The target is glyoxalase/bleomycin resistance protein/dioxygenase (MCEE).

Target sequence: MGAVDHVGIASESIESAMAFWEILGFVPLQTHVNDEQGVKIKMLESPGSPTRIELLEPLGPDTPVGRFISRRGAGIQQLAIRVENIEESIARLVESGVRMVDQRPANGTEGSRIAFVHPSSTGGVLVELVEHAD

Starting nanobody binder, numbered sequentially along the chain like the target: EVQLVESGGRLVRTGGSLRLSCAASGDIDRILVTGWFRQAPGKEREVVAEIEVLNGNTWHADFVKGRFTISRDNAKNTVYLQMNSLKPEDTAVYYCAANIVLYSEDQYIHWGQGTQVTVSS

Here is the predicted structure of the unmutated complex.
């Protein structure tokens, strides 16, 4: 049984983007800067929803998120789906003919495990399966 | 595992043209974005152009706009960089690179070995 864990949104400015989400009751968590990837990340959460919003601001136009915005414009970059057992989920998807970017889980943050689904099987959306460590 | 092999680099005269190729093999379903990077002597490596595998959306750095064009042959899993109106400043090792994840916690890029492009006066 899957649930939406978070939605990753590429934005030219986190500051400008925040106003809309704050009106809807989302509150910011700690801002993180990843200098290696050239991105500023702000996770937003709402007391009424286990689903989070992940805002991504490029530190420059020649960064991965900056280039994404140049190719696609600002907007949703990925959708993360929380699963209880990632190996079982991958196996079920593969058995059903779904193409996977990752055939086996990889390590994510904070002990999580992740696997990406190929966008050709999702209607063009980059879907990340995530299993939290707890 | 993803393997990337560049080819086509050589010596050309100022104003000339050249086409670089990057053939991908192995776990190619892991490739979501392919791009060209270059590194001139004594300079940092810089991104030149990128193409999304699924939808063909492209990006080109300002310093090559109008002169270089990235494209992809899906049947051959090969990405090309068409380089026109070459200048001595374009002299560099050109690398093909693939990004499996575009952003956030687990982004990384697979790299080829590089192909030398030299533009003479």
């Amino acid at each position: 049984m899957g649930a939406v864990d978070h939605v990753g949104i590429a934005s030219e400015s986190i500051e400008s983007a925040m106003a809309f989400w704050e009106i809807l009751g989302f509150v910011p968590l700690q801002t993180h800067v990843n200098d290696e990837q050239g991105v500023k990340i702000k996770m937003l959460e709402s007391p009424g929803s286990p689903t989070r919003i992940e805002l991504l601001e490029p530190l420059g136009p020649d960064t991965p998120v900056g280039r994404f915005i140049s190719r696609r414009g600002a907007g949703i970059q990925q959708l993360a789906i929380r699963v209880e057992n990632i190996e079982e989920s991958i196996a079920r998807l593969v058995e059903s003919g779904v193409r996977m970017v990752d055939q086996r889980p990889a390590n994510g943050t904070e002990g999580s495990r992740i696997a990406f689904v190929h966008p050709s099987s999702t209607g063009g959306v980059l879907v990340e399966l995530v299993e939290h460590a707890d | 595992e993803v393997q990337l092999v560049e080819s086509g680099g050589r010596l050309v005269r100022t104003g000339g043209s050249l086409r670089l190729s990057c053939a991908a093999s192995g776990d190619i379903d892991r490739i979501l974005v392919t791009g060209w990077f270059r590194q001139a002597p004594g300079k940092e490596r810089e991104v030149v152009a990128e193409i999304e595998v699924l939808n063909g959306n492209t990006w080109h750095a300002d310093f090559v706009k109008g002169r270089f064009t990235i494209s992809r042959d899906n049947a051959k899993n090969t990405v090309y960089l068409q380089m026109n109106s070459l200048k001595p400043e374009d002299t560099a090792v050109y690398y093909c690179a693939a990004n499996i994840v575009l952003y956030s916690e687990d982004q990384y890029i697979h790299w080829g070995q590089g192909t030398q492009v030299t533009v003479s006066s």

Every structure and change in binding described here is predicted, not measured.

## Round 1: position 105

Changing glutamate 105 to leucine is a predicted regression from the starting design, which remains the incumbent. Glu105, in the binder's CDR3 loop, only grazes target Thr109, and the leucine variant cannot be placed reliably on the target. So faint a contact does not explain the loss.

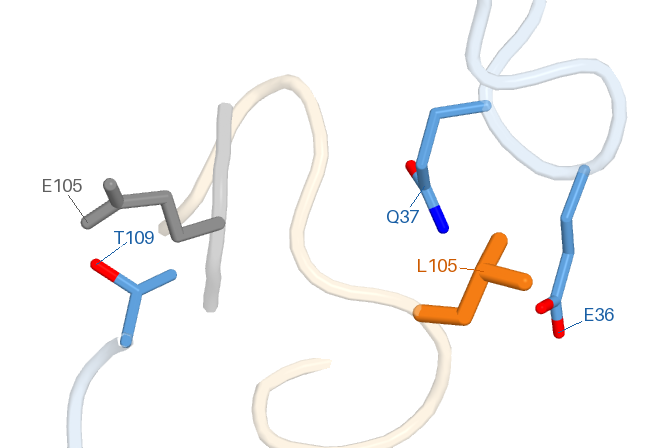
Glutamate 105 to leucine, overlaid on the earlier pose near target Glu36, Gln37 and Thr109, with the old side chain gray, the new one orange and target residues blue. Dashes in these pictures mark polar contacts in a single prediction; the discussion ignores those that don't recur across predictions.

## Round 2: positions 57 and 103

Asparagine 57 to glutamate with tyrosine 103 to arginine gives about the same predicted affinity, and neither edit is kept. Position 57 goes from no steady contact to brushing target Arg72. Tyr103 rests against target Gln78, whereas Arg103 only skims target Asp102, Ala106, Asn107 and Ile114. New packing by binder Leu54 and Glu105 may offset what is lost.

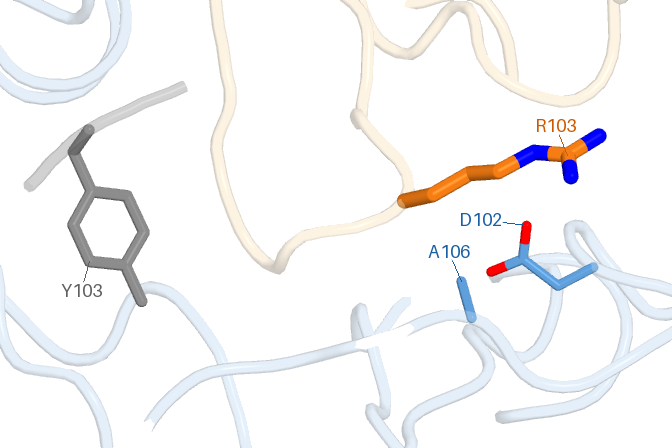
Tyrosine 103 to arginine near target Asp102 and Ala106, with the old binder overlaid on the new pose.

## Round 3: positions 101 and 107

With valine 101 to glutamate and glutamine 107 to tyrosine, the binder is predicted to hold the target less firmly. Binder Val101 sits against target Phe116, while Gln107 lightly touches target Gln37 and Pro64. The variant has no dependable pose. Burying a charge beside an aromatic ring is plausibly costly, though the tyrosine may contribute.

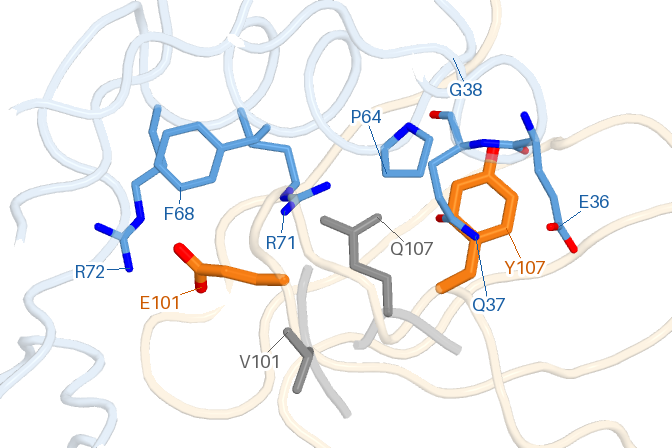
Valine 101 to glutamate and glutamine 107 to tyrosine, overlaid on the earlier pose near target Gln37, Pro64 and Arg71.

## Round 4: positions 29 and 55

Aspartate 29 to histidine with asparagine 55 to tryptophan greatly destabilizes the modelled complex, leaving its arrangement uncertain. Asp29 in CDR1 forms a salt bridge with target Arg99, which histidine, lacking a negative charge, cannot replace. Binder Asn55 merely brushes target Arg72, although a bulky tryptophan there could also hurt.

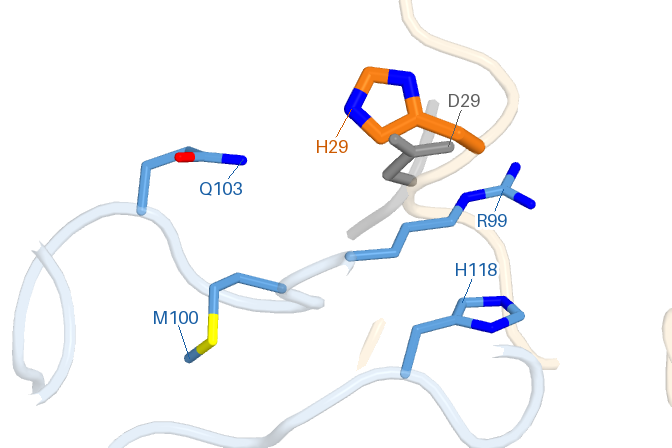
Aspartate 29 to histidine, with target Arg99, Met100 and His118.

## Round 5: positions 30 and 33

Arginine 30 to asparagine with valine 33 to leucine brings essentially no predicted change, so the incumbent stays. Arg30 lies against target Val101 and pairs with target Asp102; Asn30 instead hydrogen-bonds to target Arg99. Either residue at 33 leans on target Arg71. The pose shifts, and new contacts from binder Asp29 and Leu32 to target His118 may compensate for the missing salt bridge.

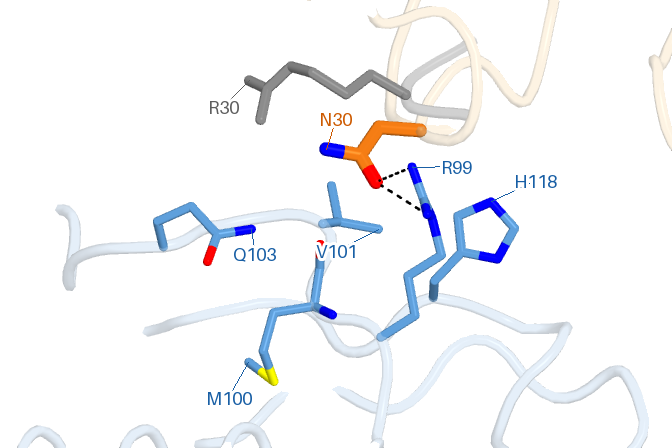
Arginine 30 to asparagine near target Arg99, Val101 and His118, with the old binder overlaid on the new pose.

## Round 6: position 106

Aspartate 106 to glutamate gives a loss in predicted affinity. Asp106 scarcely reaches target Ala106 and Asn107, and the variant finds no convincing placement. The edit preserves charge and adds one methylene group, so length may matter, but the contacts do not show why.

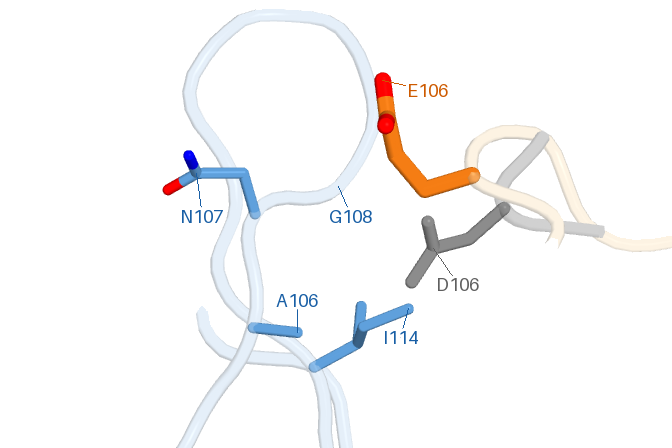
Aspartate 106 to glutamate, with target Ala106, Asn107 and Ile114.

## Round 7: position 103

With tyrosine 103 to arginine alone, the binder is expected to hold the target about as firmly, and the edit is not kept. Packing against target Gln78 gives way to a salt bridge with target Asp102. A new ion pair need not help, since both charges must give up some contact with water to form it.

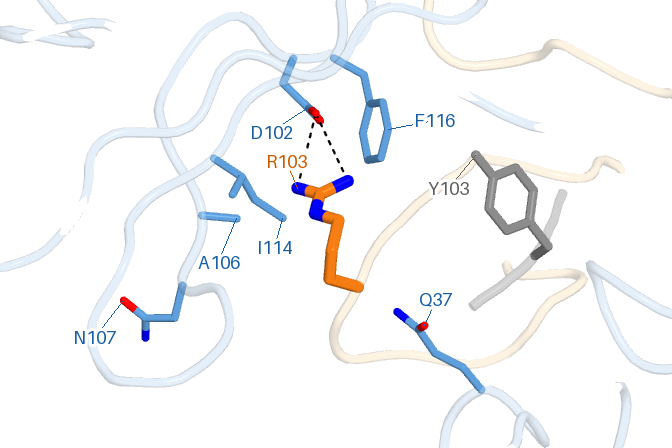
Tyrosine 103 to arginine near target Asp102, Ile114 and Phe116, with the old binder overlaid on the new pose.

## Round 8: positions 29 and 102

Aspartate 29 to asparagine with leucine 102 to serine destabilizes the predicted complex, and no reliable pose emerges. Asparagine keeps roughly the shape of aspartate but lacks the charge that pairs with target Arg99. Binder Leu102 only grazes target Gln77, so the lost salt bridge is the likelier cause, though the edits are not tested separately.

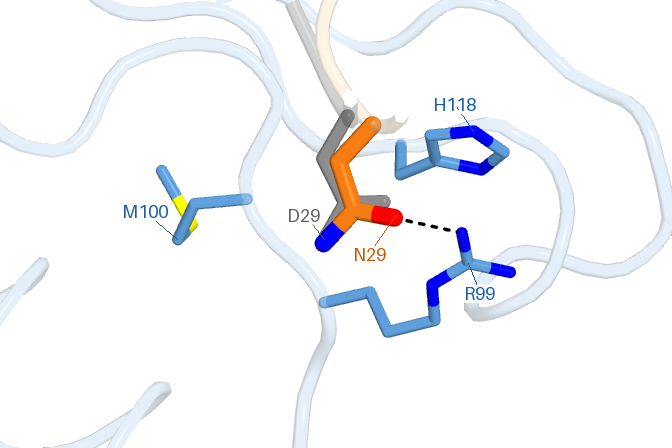
Aspartate 29 to asparagine, with target Arg99, Met100 and His118.

## Round 9: positions 103 and 108

Tyrosine 103 to proline with tyrosine 108 to leucine is a large predicted improvement, and this variant becomes the incumbent. Position 103 trades target Gln78 for target Ala106. Where Tyr108 has no steady partner, Leu108 settles against target Glu36 and Gln37, and neighbouring binder Ile109 now meets target Pro64. Proline may restrain CDR3 in a useful shape, and leucine may fit where the larger ring does not. Neither edit can be credited alone.

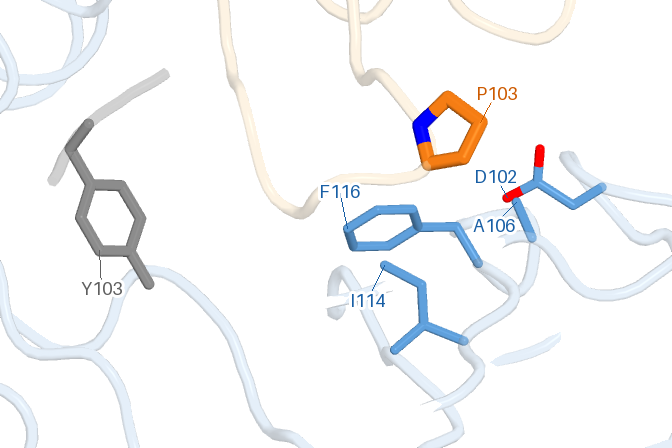
Tyrosine 103 to proline near target Ala106, Ile114 and Phe116, with the old binder overlaid on the new pose.

## Round 10: positions 29 and 30

Aspartate 29 to isoleucine with arginine 30 to asparagine gives a large loss in predicted affinity and no trustworthy pose. The edits remove the charges that pair with target Arg99 and Asp102. Because Asn30 is tolerated in round 5, suspicion falls on losing Asp29, or on losing both charges together.

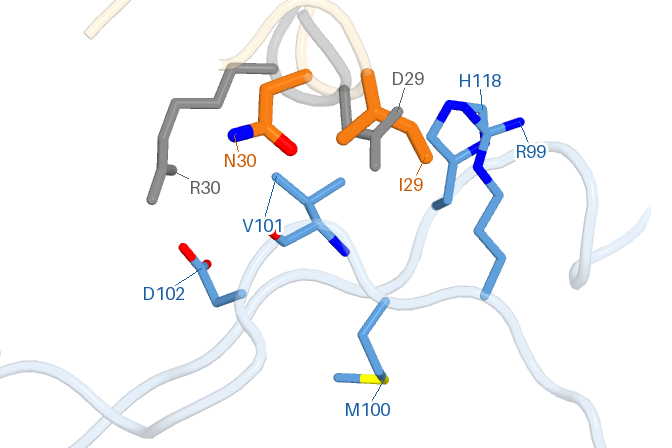
Aspartate 29 to isoleucine and arginine 30 to asparagine, overlaid on the earlier pose near target Arg99, Val101 and Asp102.

## Round 11: positions 30 and 108

With arginine 30 to tryptophan and leucine 108 to isoleucine, the binder is predicted to hold the target far less firmly, and its placement is unresolved. Tryptophan cannot keep the salt bridge to target Asp102. Isoleucine branches closer to the backbone than leucine and may fit less well against target Glu36 and Gln37. Either could be responsible.

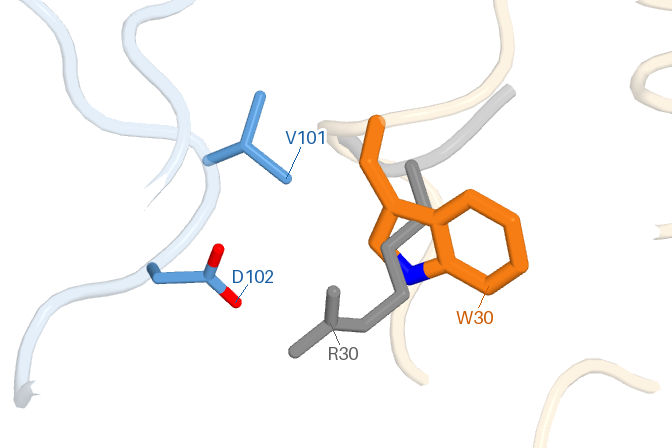
Arginine 30 to tryptophan, overlaid on the earlier pose near target Val101 and Asp102.

## Round 12: positions 101 and 108

Valine 101 to isoleucine with leucine 108 to asparagine strongly destabilizes the computed complex. The incumbent's Val101 nestles against target Phe116 and Leu126, but Ile101 only brushes the latter. Asn108 gives up the packing on target Glu36 and Gln37, keeping a faint touch on Glu36. Binder Pro103 also leaves target Ala106, suggesting that the loop as a whole sits less well.

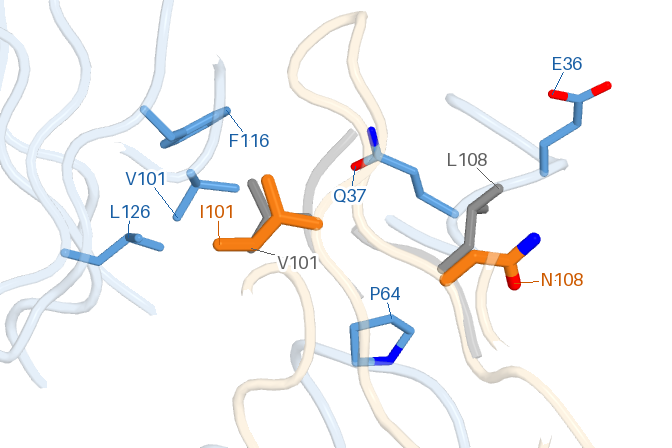
Valine 101 to isoleucine and leucine 108 to asparagine, with target Glu36, Gln37, Phe116 and Leu126.

## Round 13: positions 99 and 105

Asparagine 99 to histidine with glutamate 105 to glycine is a predicted improvement, and both edits carry forward. His99 packs against target Pro64, which Asn99 hardly reaches. In the outgoing incumbent, Glu105 lies against target Glu128, a like charge; glycine removes that pairing and only skims target Ile114 and Phe116. Binder Gln107 gains a backbone hydrogen bond to target Gln37, while Pro103 loses its packing on target Ala106. Closer packing and reduced repulsion may both contribute.

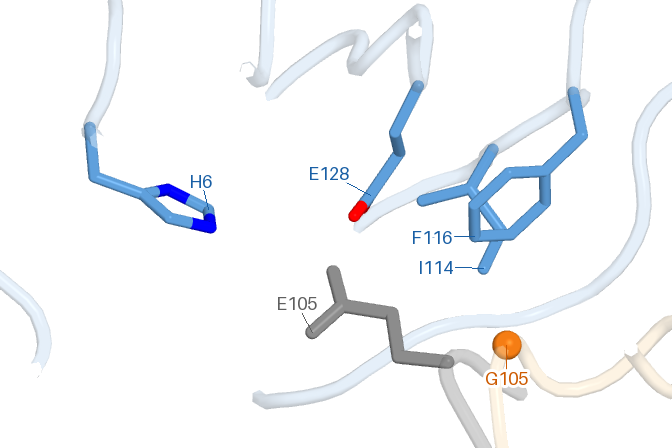
Glutamate 105 to glycine, with target Ile114, Phe116 and Glu128.

## Round 14: position 99

Histidine 99 to tryptophan lowers predicted affinity. The larger ring keeps the contact with target Pro64 and adds target Phe68 and Arg71, but binder Asp29 comes away from target His118. The bulk may disturb the fit elsewhere, though the contacts do not settle this. Touching more of the target is not always a gain.

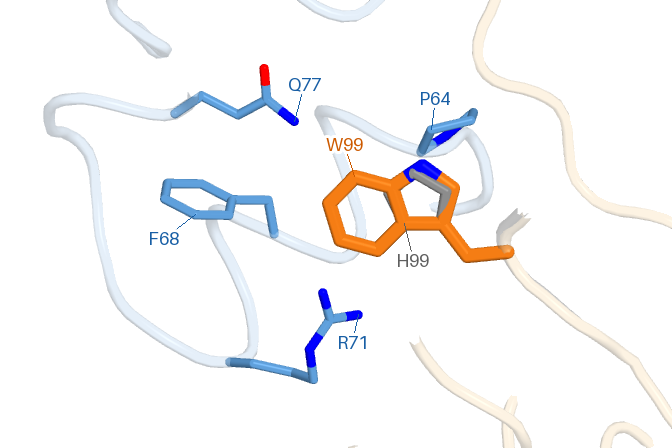
Histidine 99 to tryptophan, with target Pro64, Phe68 and Arg71.

## Round 15: positions 30 and 104

With arginine 30 to lysine and serine 104 to methionine, the modelled binder holds the target far less firmly. Lys30 still lies against target Val101 but, despite its charge, loses the salt bridge to target Asp102, perhaps through shorter reach. Ser104 lightly touches target Asn107 and Ile114, whereas Met104 finds no steady partner. Binder Phe37 also loses target Asp62, and the cost cannot be assigned to one edit.

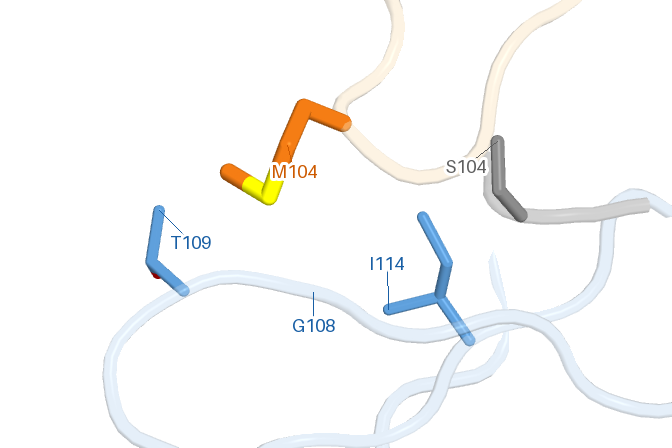
Serine 104 to methionine near target Gly108, Thr109 and Ile114, with the old binder overlaid on the new pose.

## Round 16: positions 52 and 101

Glutamate 52 to proline with valine 101 to leucine greatly destabilizes the predicted complex. Glu52 in CDR2 forms salt bridges with target Arg71 and Arg72, while proline only grazes Arg71. Leu101 keeps target Phe116 and adds target Val101 and Leu126. The lost charge pairing probably outweighs that packing, although leucine could itself crowd the site.

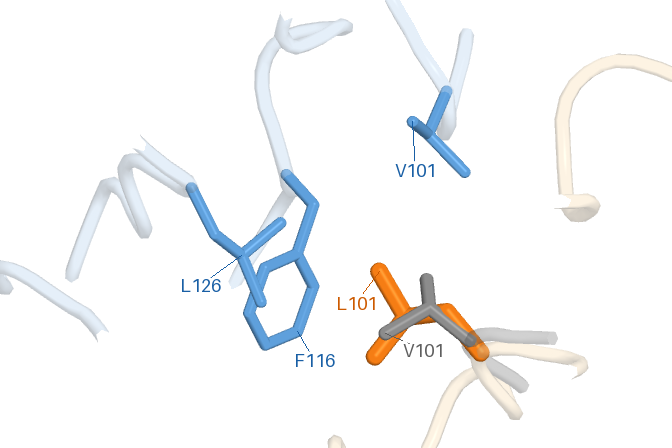
Valine 101 to leucine in the binder, with target Val101, Phe116 and Leu126.

## Round 17: positions 106 and 107

Aspartate 106 to leucine with glutamine 107 to leucine is a predicted regression from the incumbent. Asp106 hydrogen-bonds to target Gln37, and Gln107 to target Gln37 and Gln77. The leucines rest against target Glu36, Gln37 and Pro64 without those bonds. Removing the like charge near target Glu36 apparently does not repay the loss.

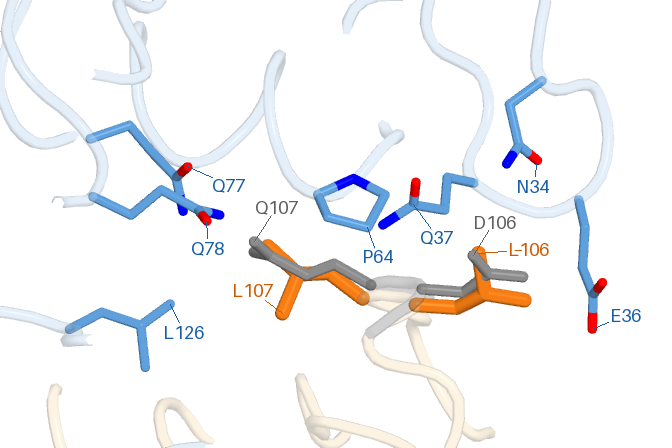
Aspartate 106 to leucine and glutamine 107 to leucine, with target Glu36, Gln37, Pro64 and Gln77.

## Round 18: position 109

Isoleucine 109 to tyrosine gives a gain in predicted affinity and is kept. Tyr109 retains the packing against target Thr63 and Pro64 and extends it to target Arg67, plausibly because its longer, flat side chain suits an arginine. Binder Val101 also regains target Leu126, while Gln107 leaves target Pro64. Here the gain belongs to a single edit.

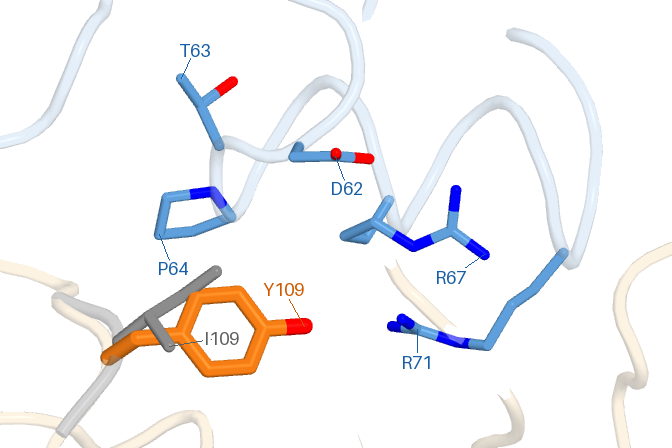
Isoleucine 109 to tyrosine, with target Thr63, Pro64 and Arg67.

## What the predictions favor

The best design is the round 18 variant, predicted to bind far better than the start. It carries asparagine 99 to histidine, tyrosine 103 to proline, glutamate 105 to glycine, tyrosine 108 to leucine and isoleucine 109 to tyrosine, all in CDR3.

Final sequence: EVQLVESGGRLVRTGGSLRLSCAASGDIDRILVTGWFRQAPGKEREVVAEIEVLNGNTWHADFVKGRFTISRDNAKNTVYLQMNSLKPEDTAVYYCAAHIVLPSGDQLYHWGQGTQVTVSS

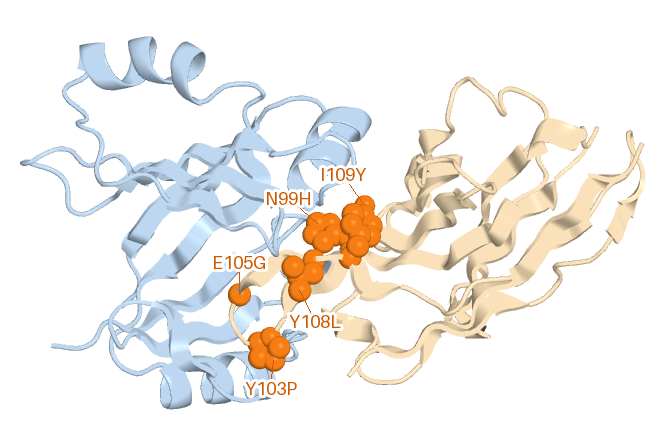
The final complex, with the target pale blue, the binder pale orange and side chains that differ from the start as orange spheres.

The predictions favor complementary charges in CDR1 and CDR2. Binder Asp29 pairs with target Arg99, and every variant lacking it fares worse. Binder Arg30 pairs with target Asp102, although asparagine is tolerated alongside Leu33 in a shifted pose. The binder's acidic Glu50 and Glu52 face the target helix bearing Arg67, Arg71 and Arg72, with packing from binder Val33, Val47 and Trp59.

In CDR3, they favor a close fit: a compact valine at 101 against target Phe116 and Leu126, histidine at 99 against target Pro64, leucine at 108 against target Glu36 and Gln37, and tyrosine at 109 reaching target Arg67. Polar Asp106 and Gln107 supply the loop's hydrogen bonds. Its Pro103 and Gly105 accompany gains but, like His99 and Leu108, enter only in paired edits.

The predictions argue against tryptophan at binder position 99, leucine at 105 and glutamate at 106, each tested alone. Less directly, from paired edits, they disfavor removing the acids at 29 and 52, replacing binder Val101 or Leu108, and trading the hydrogen bonds at 106 and 107 for hydrophobic bulk.